Binding a fibronectin type-III domain along one of its strands

A glycine, the one residue with no side chain, lies in a strand at the heart of this site. The target is a fibronectin type-III domain-containing protein from Lactobacillales, and the binder is a 94-residue minibinder.

Target sequence: MHPNAPQNVTGVLNDGSISLSWDAVPKAQAYVIHYSNANQSDPHDATMMGYSEKTSWTLAAEDVPTLEPGNKIYLYVQAYNVLGKGKDEIEKARYLHDGPFIGSAWSRSVVLIKK

Starting binder: NLASNANGHILQSIRDTAKRVIAMYPQGKSSESEIMEYARKNGIQIISVVIYDEDGEKYADVHVIDKDGNEYIGYFKVEYENGKPVLTFLEKLN

Modelled complex:
Amino acid sequence: MHPNAPQNVTGVLNDGSISLSWDAVPKAQAYVIHYSNANQSDPHDATMMGYSEKTSWTLAAEDVPTLEPGNKIYLYVQAYNVLGKGKDEIEKARYLHDGPFIGSAWSRSVVLIKK
Amino acid sequence: NLASNANGHILQSIRDTAKRVIAMYPQGKSSESEIMEYARKNGIQIISVVIYDEDGEKYADVHVIDKDGNEYIGYFKVEYENGKPVLTFLEKLN
Repeated sequence: MHPNAPQNVTGVLNDGSISLSWDAVPKAQAYVIHYSNANQSDPHDATMMGYSEKTSWTLAAEDVPTLEPGNKIYLYVQAYNVLGKGKDEIEKARYLHDGPFIGSAWSRSVVLIKK
Repeated sequence: NLASNANGHILQSIRDTAKRVIAMYPQGKSSESEIMEYARKNGIQIISVVIYDEDGEKYADVHVIDKDGNEYIGYFKVEYENGKPVLTFLEKLN
């Protein structure tokens, strides 16, 4: 049985950094964040991953893809009923993504527009 | 993580501010209890917050959706008091 898609995902773009927060998904143990380079509205292009065991996640400004004024960045959150394994967030996300686990549907996109 | 702490404070301040502003838009409610009841009944959701600098001041575009699916973008002035963001509603953009 897979978890429900995360709801009420909110994004902040501030001082170059991005933070997301969302409502906890029942039985979820971990979340994978999916995002893409600027102006890639197709979810299939959201191949960059983040990882969180809480209901929030932050991408430091130096790790945010290059955004020119007017550019958009699309982000999604996916829940898993299993913890990621690995030495860091990237390995943990890949463990869930490449493993035999069934994650939730992705949340609705969060769209942040660089001013 | 300094960025995550700062953004968390911004999100909380904006949620509180947006609830008050959006509750006032349709009817000009005057009492705090009426404003809170209106916001609770209307299921207001904050989608995104984009903070930017303009002429040495900070502003925020706050994108919200009410429970009927209507979308609003609020324009706010951002200031800091004791390290915490304080938002003042300026204008509804749509």

All structures and binding changes here are computed predictions, not experimental observations. At the start, Ile47, Val49 and Ile51 in the binder's first strand pair with target Gly11 and Leu13 through backbone hydrogen bonds. Each candidate is made from, and compared with, the best design so far, called the parent. Mutations are always in the binder.

1. What, is the predicted effect on binding of isoleucine in place of Gln45, alanine in place of Ile46 and methionine in place of Ile51? In the parent's first strand, Gln45 touches target Asn8, Ile46 makes a backbone hydrogen bond with target Thr10, and Ile51 meets target Leu13 and Asn14. Decline, and a large one. No reliable bound arrangement emerges, and no single mutation can be blamed.

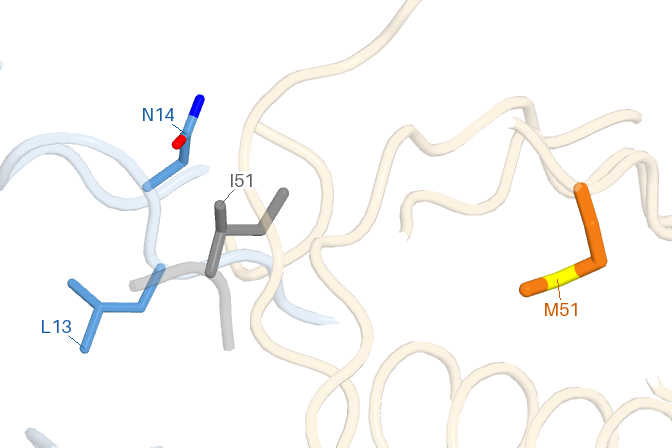
Methionine (orange) in place of Ile51 (gray), overlaid on the parent's pose, with target Leu13 and Asn14 (blue). Each close-up shows one of several predicted models, with close polar atoms joined by dashes; the discussion ignores those that don't recur across predictions.

2. Does threonine in place of both Ile47 and Ser48, with glutamine in place of Tyr52, improve on the parent? Ile47 pairs with target Gly11, Ser48 grazes target Gly11, Val111 and Leu112, and Tyr52 rests against target Lys115. No, predicted binding takes a long step backward. The binder cannot be placed with confidence, so contacts offer no explanation.

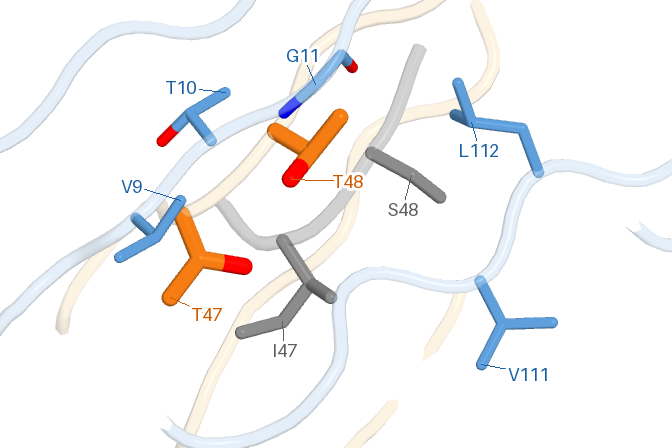
Threonines in place of Ile47 and Ser48, on the parent's pose, with target Val9, Gly11 and Leu112.

3. What does methionine in place of Asn7, a loop residue that hydrogen-bonds to target Asn14, Ser17 and Ser19, do to affinity? It leaves predicted affinity about where it was. Methionine finds no lasting contact, the binder shifts, and its Leu11 and Arg15 let go of target Val12 and Ser21. These contacts appear dispensable. The parent stays.

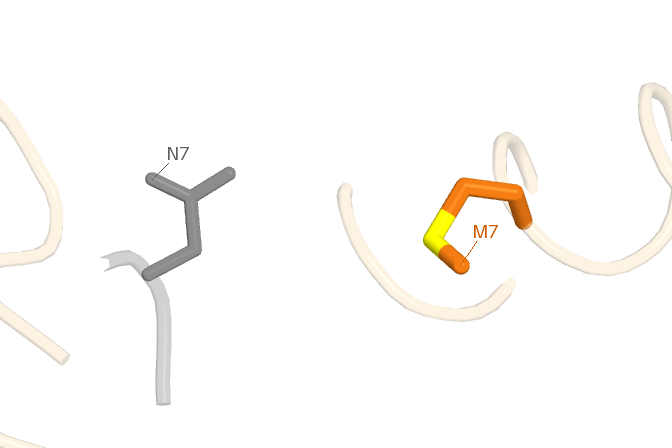
Methionine in place of Asn7, with the parent overlaid on the new pose.

4. Is binding lost with isoleucine in place of Asn7, methionine in place of Val49 and glutamate in place of Asp61? Asn7 makes the loop bonds just described, Val49 pairs with target Gly11 and Leu13, and Asp61, in the second strand, forms a salt bridge with target Lys115. Yes, predicted binding declines sharply. With no credible complex, the three effects cannot be separated.

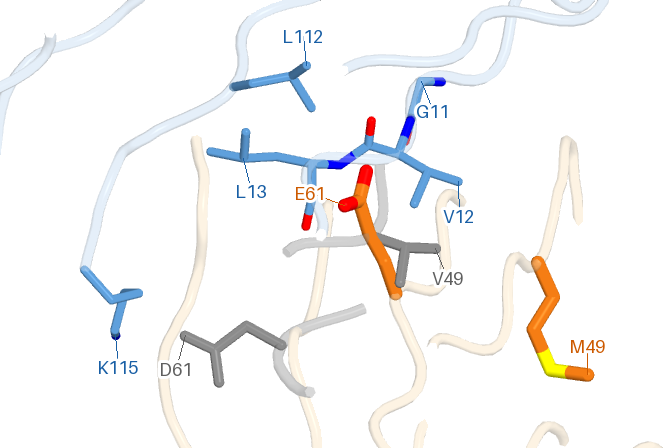
Methionine in place of Val49 and glutamate in place of Asp61, on the parent's pose, with target Val12, Leu13 and Lys115.

5. Do glutamine in place of Asn7, alanine in place of Val49 and lysine in place of Tyr52 leave binding intact? The old residues supply the loop bonds, strand pairing and packing against target Lys115, respectively. No, they severely impair modelled binding, and the binder's position becomes uncertain. Lost nonpolar bulk or a positive charge near target Lys115 might contribute.

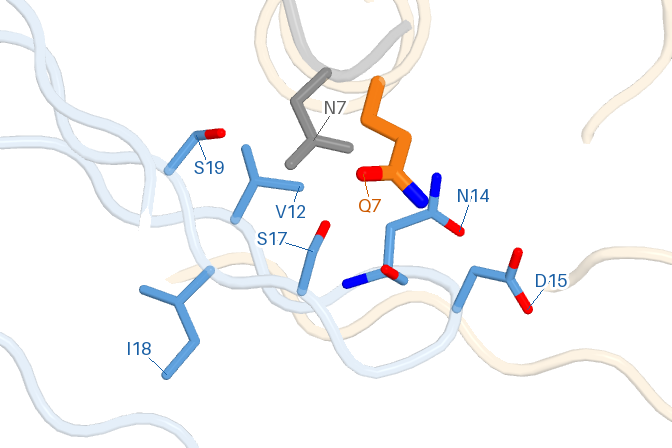
Glutamine in place of Asn7, on the parent's pose, with target Asn14, Ser17 and Ser19.

6. Which word describes predicted binding with tyrosine in place of Ser48, which only brushes target Gly11, Val111 and Leu112? Decline, and a steep one. This mutation alone leaves no dependable complex. The serine probably faces a tight space between target strands that cannot comfortably hold an aromatic ring.

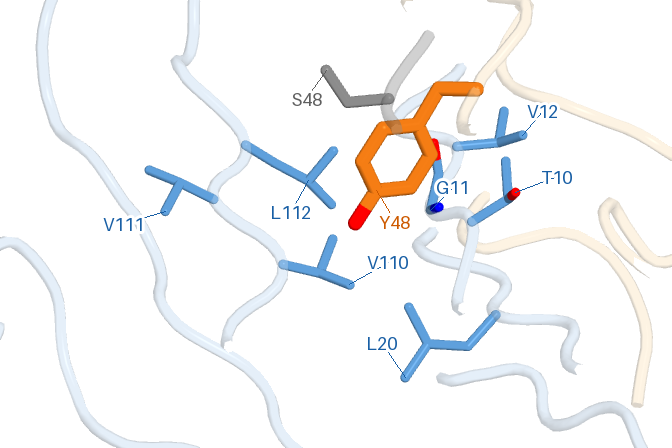
Tyrosine in place of Ser48, on the parent's pose, with target Gly11, Val111 and Leu112.

7. Is leucine in place of Ile46, which has a backbone hydrogen bond with target Thr10, an improvement on the parent? Yes, a predicted improvement. Leucine keeps the bond and also packs against that threonine, although binder Arg15 loses its bond to target Ser21. Branching farther from the backbone may help the side chain reach the threonine. This candidate becomes the parent.

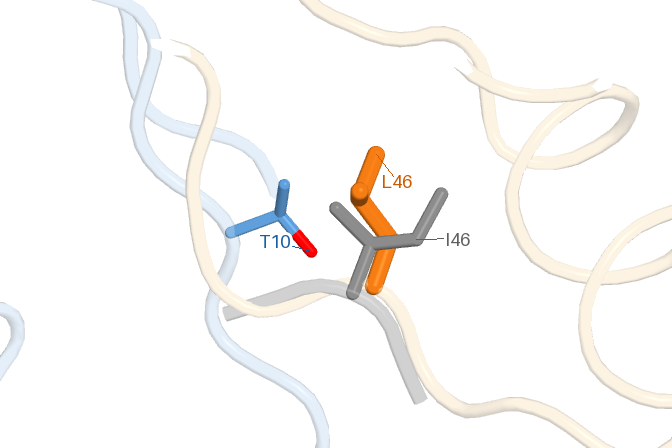
Leucine in place of Ile46, beside target Thr10.

8. What happens to affinity with leucine in place of Pro26, methionine in place of Val49 and alanine in place of Leu87? Val49 pairs with target Gly11 and Leu13, while Pro26 (first helix) and Leu87 (fourth strand) have no stable target contact. Predicted affinity rises. Met49 keeps the pairing and reaches target Val12, the binder shifts, and its Glu32 gains a hydrogen bond to target Ser19. The added nonpolar packing may help, but the credit belongs to the set, and all three mutations carry forward.

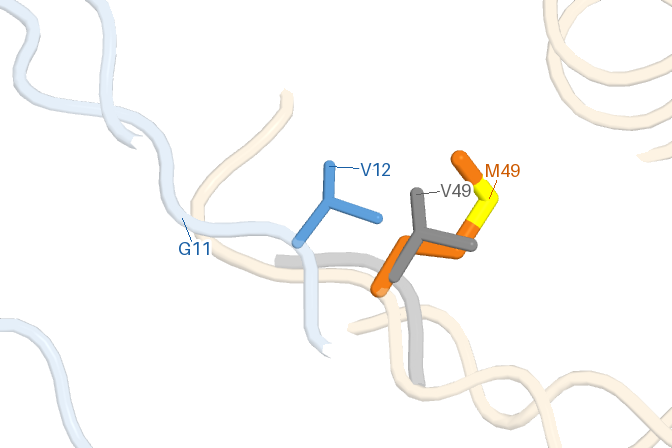
Methionine in place of Val49, with target Gly11 and Val12.

9. Does binding suffer with lysine in place of Arg40, asparagine in place of Ser48 and leucine in place of Ile51? Arg40, in the second helix, skims target Asp23, Ser48 sits lightly by target Gly11, and Ile51 meets target Leu13 and Asn14. Yes, computed binding falls a long way, with no trustworthy complex. Crowding at position 48 would fit candidate 6, though it is not isolated here.

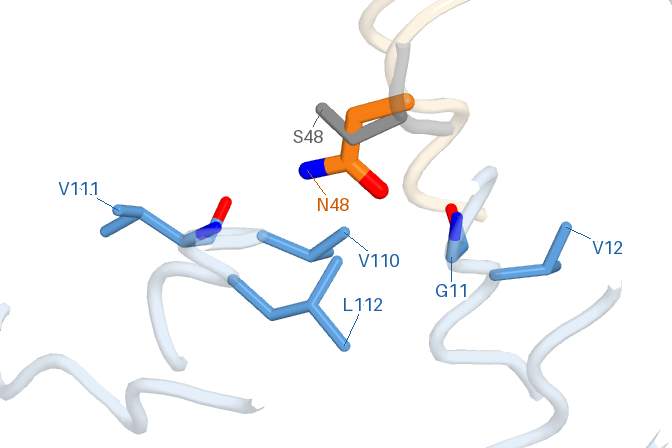
Asparagine in place of Ser48, on the parent's pose, with target Gly11, Val111 and Leu112.

10. Does serine in place of Met49, which pairs with target Gly11 and Leu13 and covers target Val12, leave binding intact? No, it greatly impairs predicted binding. Serine keeps those contacts, but the binder moves, and its Tyr25, Gln45 and Leu46 lose their packing against target Asn14, Asn8 and Thr10. A small polar side chain probably seats the binder less well over the valine.

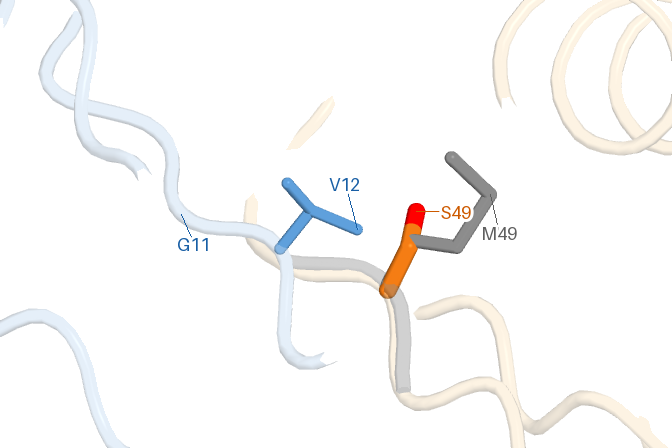
Serine in place of Met49, with target Gly11 and Val12.

11. What is expected of binding with glutamate in place of Val50, which lies against target Leu13? Decline, by a wide margin. The binder finds no convincing position. A likely reason is the cost of taking a charged group out of water and setting it against a leucine.

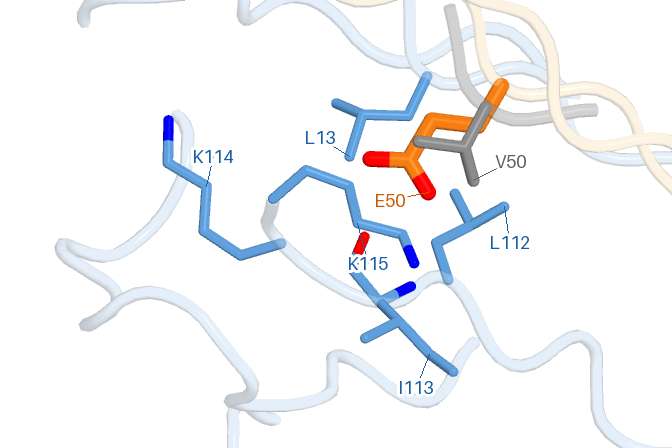
Glutamate in place of Val50, on the parent's pose, with target Leu13, Leu112 and Ile113.

12. Does asparagine in place of Ile51, which pairs with target Leu13 and leans on target Asn14, improve on the parent? No, it is predicted to be a big step backward. Asparagine keeps both contacts and adds a hydrogen bond to target Asn14, while the binder shifts. The contacts alone do not explain the loss, though asparagine generally favors strands less than isoleucine does.

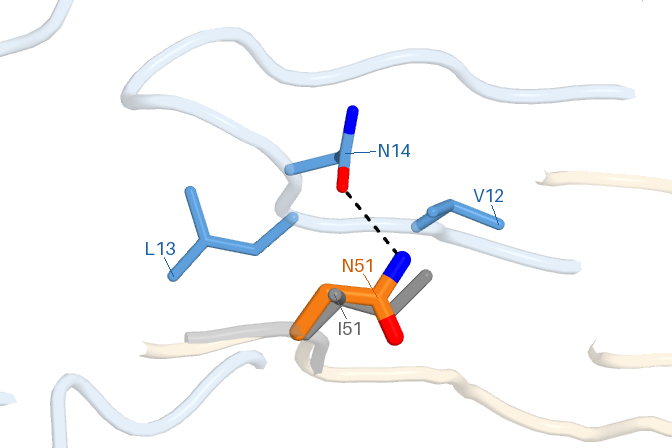
Asparagine in place of Ile51, with target Val12, Leu13 and Asn14.

13. What do valine in place of Ile47, leucine in place of Val50 and arginine in place of Glu71 do to affinity? Ile47 pairs with target Gly11, Val50 touches target Leu13, and Glu71, in the third strand, forms a salt bridge with target Arg108. They reduce predicted affinity drastically, leaving no reliable complex. Repulsion between the arginines is plausible, but the other mutations may share the blame.

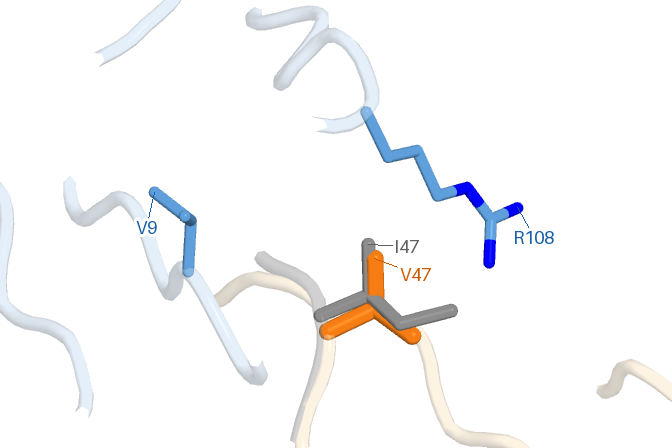
Valine in place of Ile47, on the parent's pose, with target Val9 and Arg108.

14. Is binding lost with leucine in place of Glu32, a second-helix residue that hydrogen-bonds to target Ser19? No, predicted binding improves. Leucine settles against target Val12, Ser19, Leu20 and Ser21. Binder Met36 gains packing against target Ser21, while binder Gln45 loses its packing against target Asn8. Despite its serines, this face seems to reward broad nonpolar cover over an exposed hydrogen bond. This candidate becomes the parent.

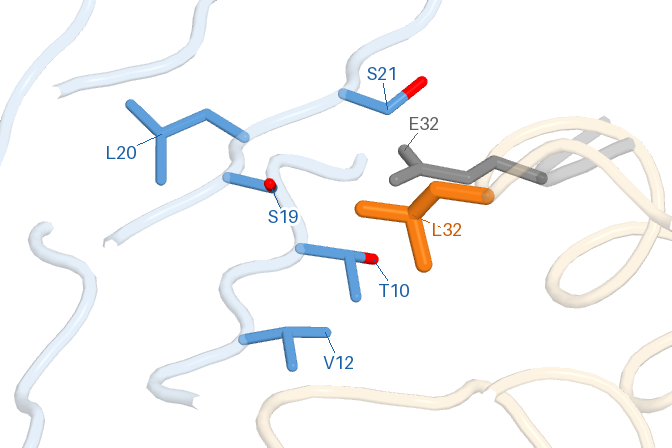
Leucine in place of Glu32, with target Val12, Ser19, Leu20 and Ser21.

15. Does binding survive methionine in place of Leu32, serine in place of Arg40 and threonine in place of Ile47? Leu32 covers the patch just described, Arg40 grazes target Asp23, and Ile47 pairs with target Gly11. Yes, modelled binding is essentially untouched. Met32 holds only target Val12, Ser40 makes no lasting contact, and Thr47 keeps the pairing. New contacts may compensate, as binder Tyr25 hydrogen-bonds to target Asn14 and binder Met36 reaches target Trp22. The parent is retained.

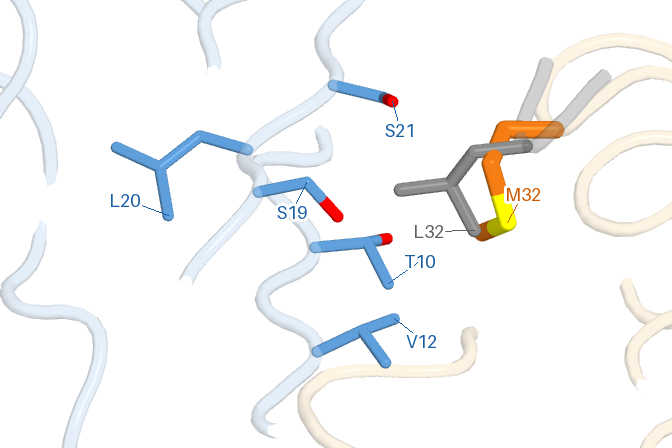
Methionine in place of Leu32, with target Val12, Ser19 and Ser21.

16. What verdict sums up predicted binding with tryptophan in place of Val50, the residue resting on target Leu13? Decline. The ring lies against target Leu112 and Ile113 instead. It seems too large for the valine's spot, and its contacts with the neighboring strand apparently do not repay the loss.

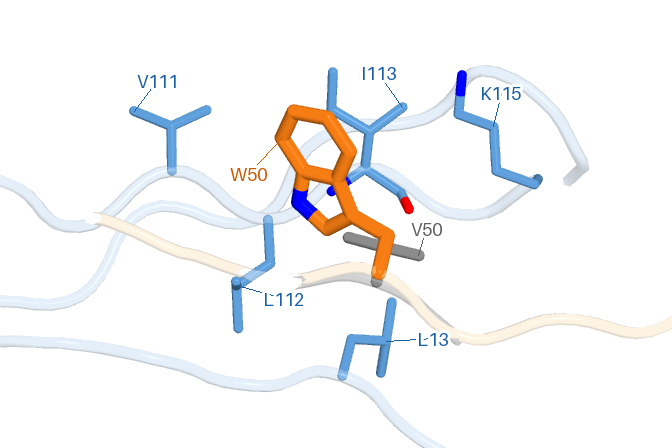
Tryptophan in place of Val50, with target Leu13, Leu112 and Ile113.

17. Is the parent improved by lysine in place of Leu26, phenylalanine in place of Leu46 and tyrosine in place of Ser48? Leu26 brushes target Asn14, Leu46 bonds to and packs against target Thr10, and Ser48 skims target Gly11, Val111 and Leu112. No, computed binding is far poorer. The binder shifts, Lys26 has no steady partner, Phe46 keeps only the backbone bond, and Tyr48 makes just glancing contact. The tyrosine is a suspect, given candidate 6.

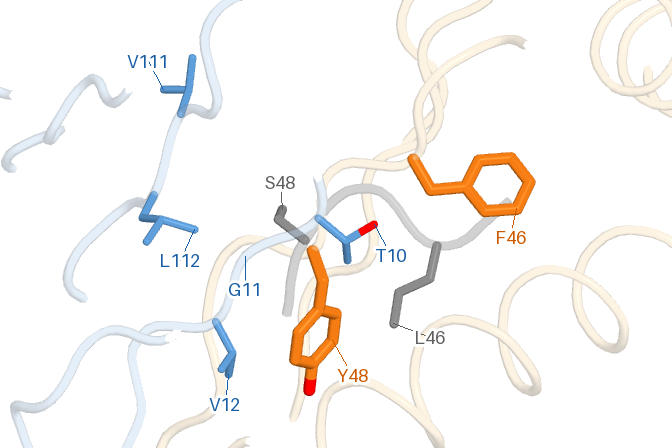
Phenylalanine in place of Leu46 and tyrosine in place of Ser48, with target Thr10, Gly11 and Leu112.

18. How does affinity respond to lysine in place of Leu46, proline in place of Val50 and glycine in place of Ile51? The old side chains lie against target Thr10, Leu13 and Asn14, respectively. Predicted affinity drops steeply, and no clear complex remains. Proline lacks a backbone hydrogen-bond donor and glycine is very flexible, so the pairing strand may lose its shape.

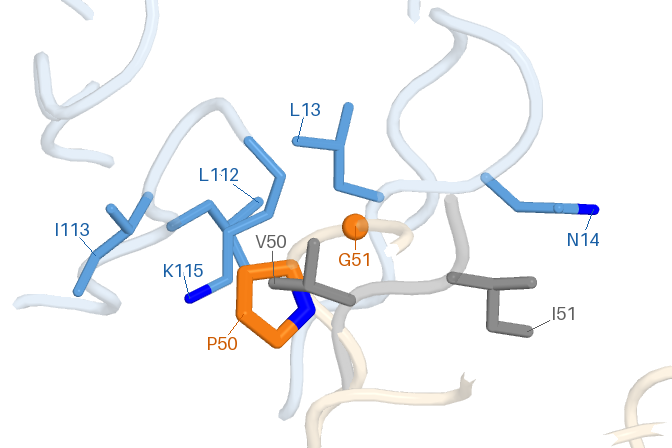
Proline in place of Val50 and glycine in place of Ile51, on the parent's pose, with target Leu13 and Asn14.

19. Is binding lost with leucine in place of both Tyr25 and Ile47, and valine in place of Met49? Tyr25, in the first helix, touches target Val12 and Asn14, while the other two pair with the target strand, Met49 also covering target Val12. No, predicted binding is preserved. The backbone pairing persists and Leu25 still touches target Val12, though Val49 does not. In this setting, methionine's extra reach appears unnecessary. The parent stays.

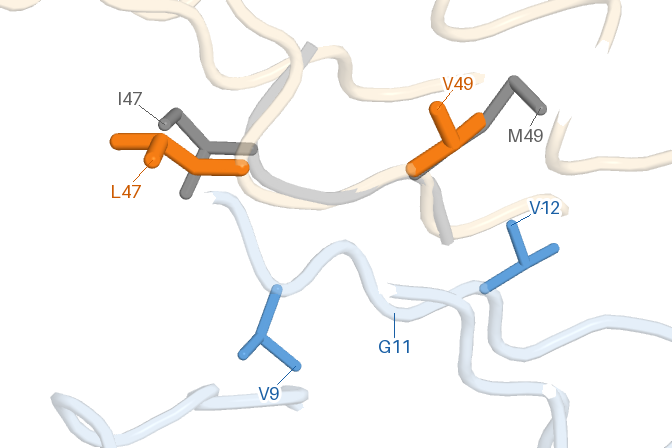
Valine in place of Met49 and leucine in place of Ile47, with target Val9, Gly11 and Val12.

The best design overall is candidate 14, which carries Leu26, Leu32, Leu46, Met49 and Ala87. It is predicted to bind far better than the start, with a confidently modelled interface.

Final binder: NLASNANGHILQSIRDTAKRVIAMYLQGKSSLSEIMEYARKNGIQLISMVIYDEDGEKYADVHVIDKDGNEYIGYFKVEYENGKPVATFLEKLN

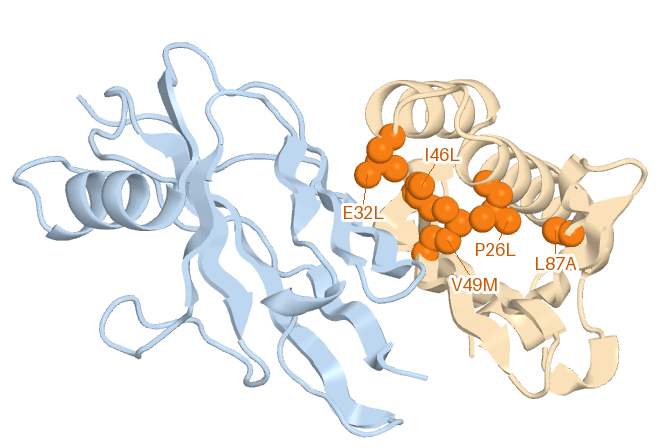
The final complex, with the target pale blue, the binder pale orange and side chains that differ from the start as orange spheres.

What does this target want from a binder? The predictions favor a strand whose positions 47, 49 and 51 pair with the backbone of target Gly11 and Leu13. Along it they favor leucine at 46 against target Thr10, a small serine at 48, methionine or valine at 49, valine at 50 against target Leu13, and isoleucine at 51 beside target Asn14. Position 47 is more forgiving, accepting threonine or leucine in some combinations.

Beyond the strand, they favor nonpolar helix side chains over target Val12 and Ser21, especially leucine at 32, accompanied by binder Tyr25 and Met36. The best design also keeps its Tyr52 and Asp61 against target Lys115 and its Glu71 against target Arg108, though none is tested alone. The predictions argue against a bulky ring at 48, a negative charge or large ring at 50, and small polar residues at 49 or 51, even when one adds a hydrogen bond.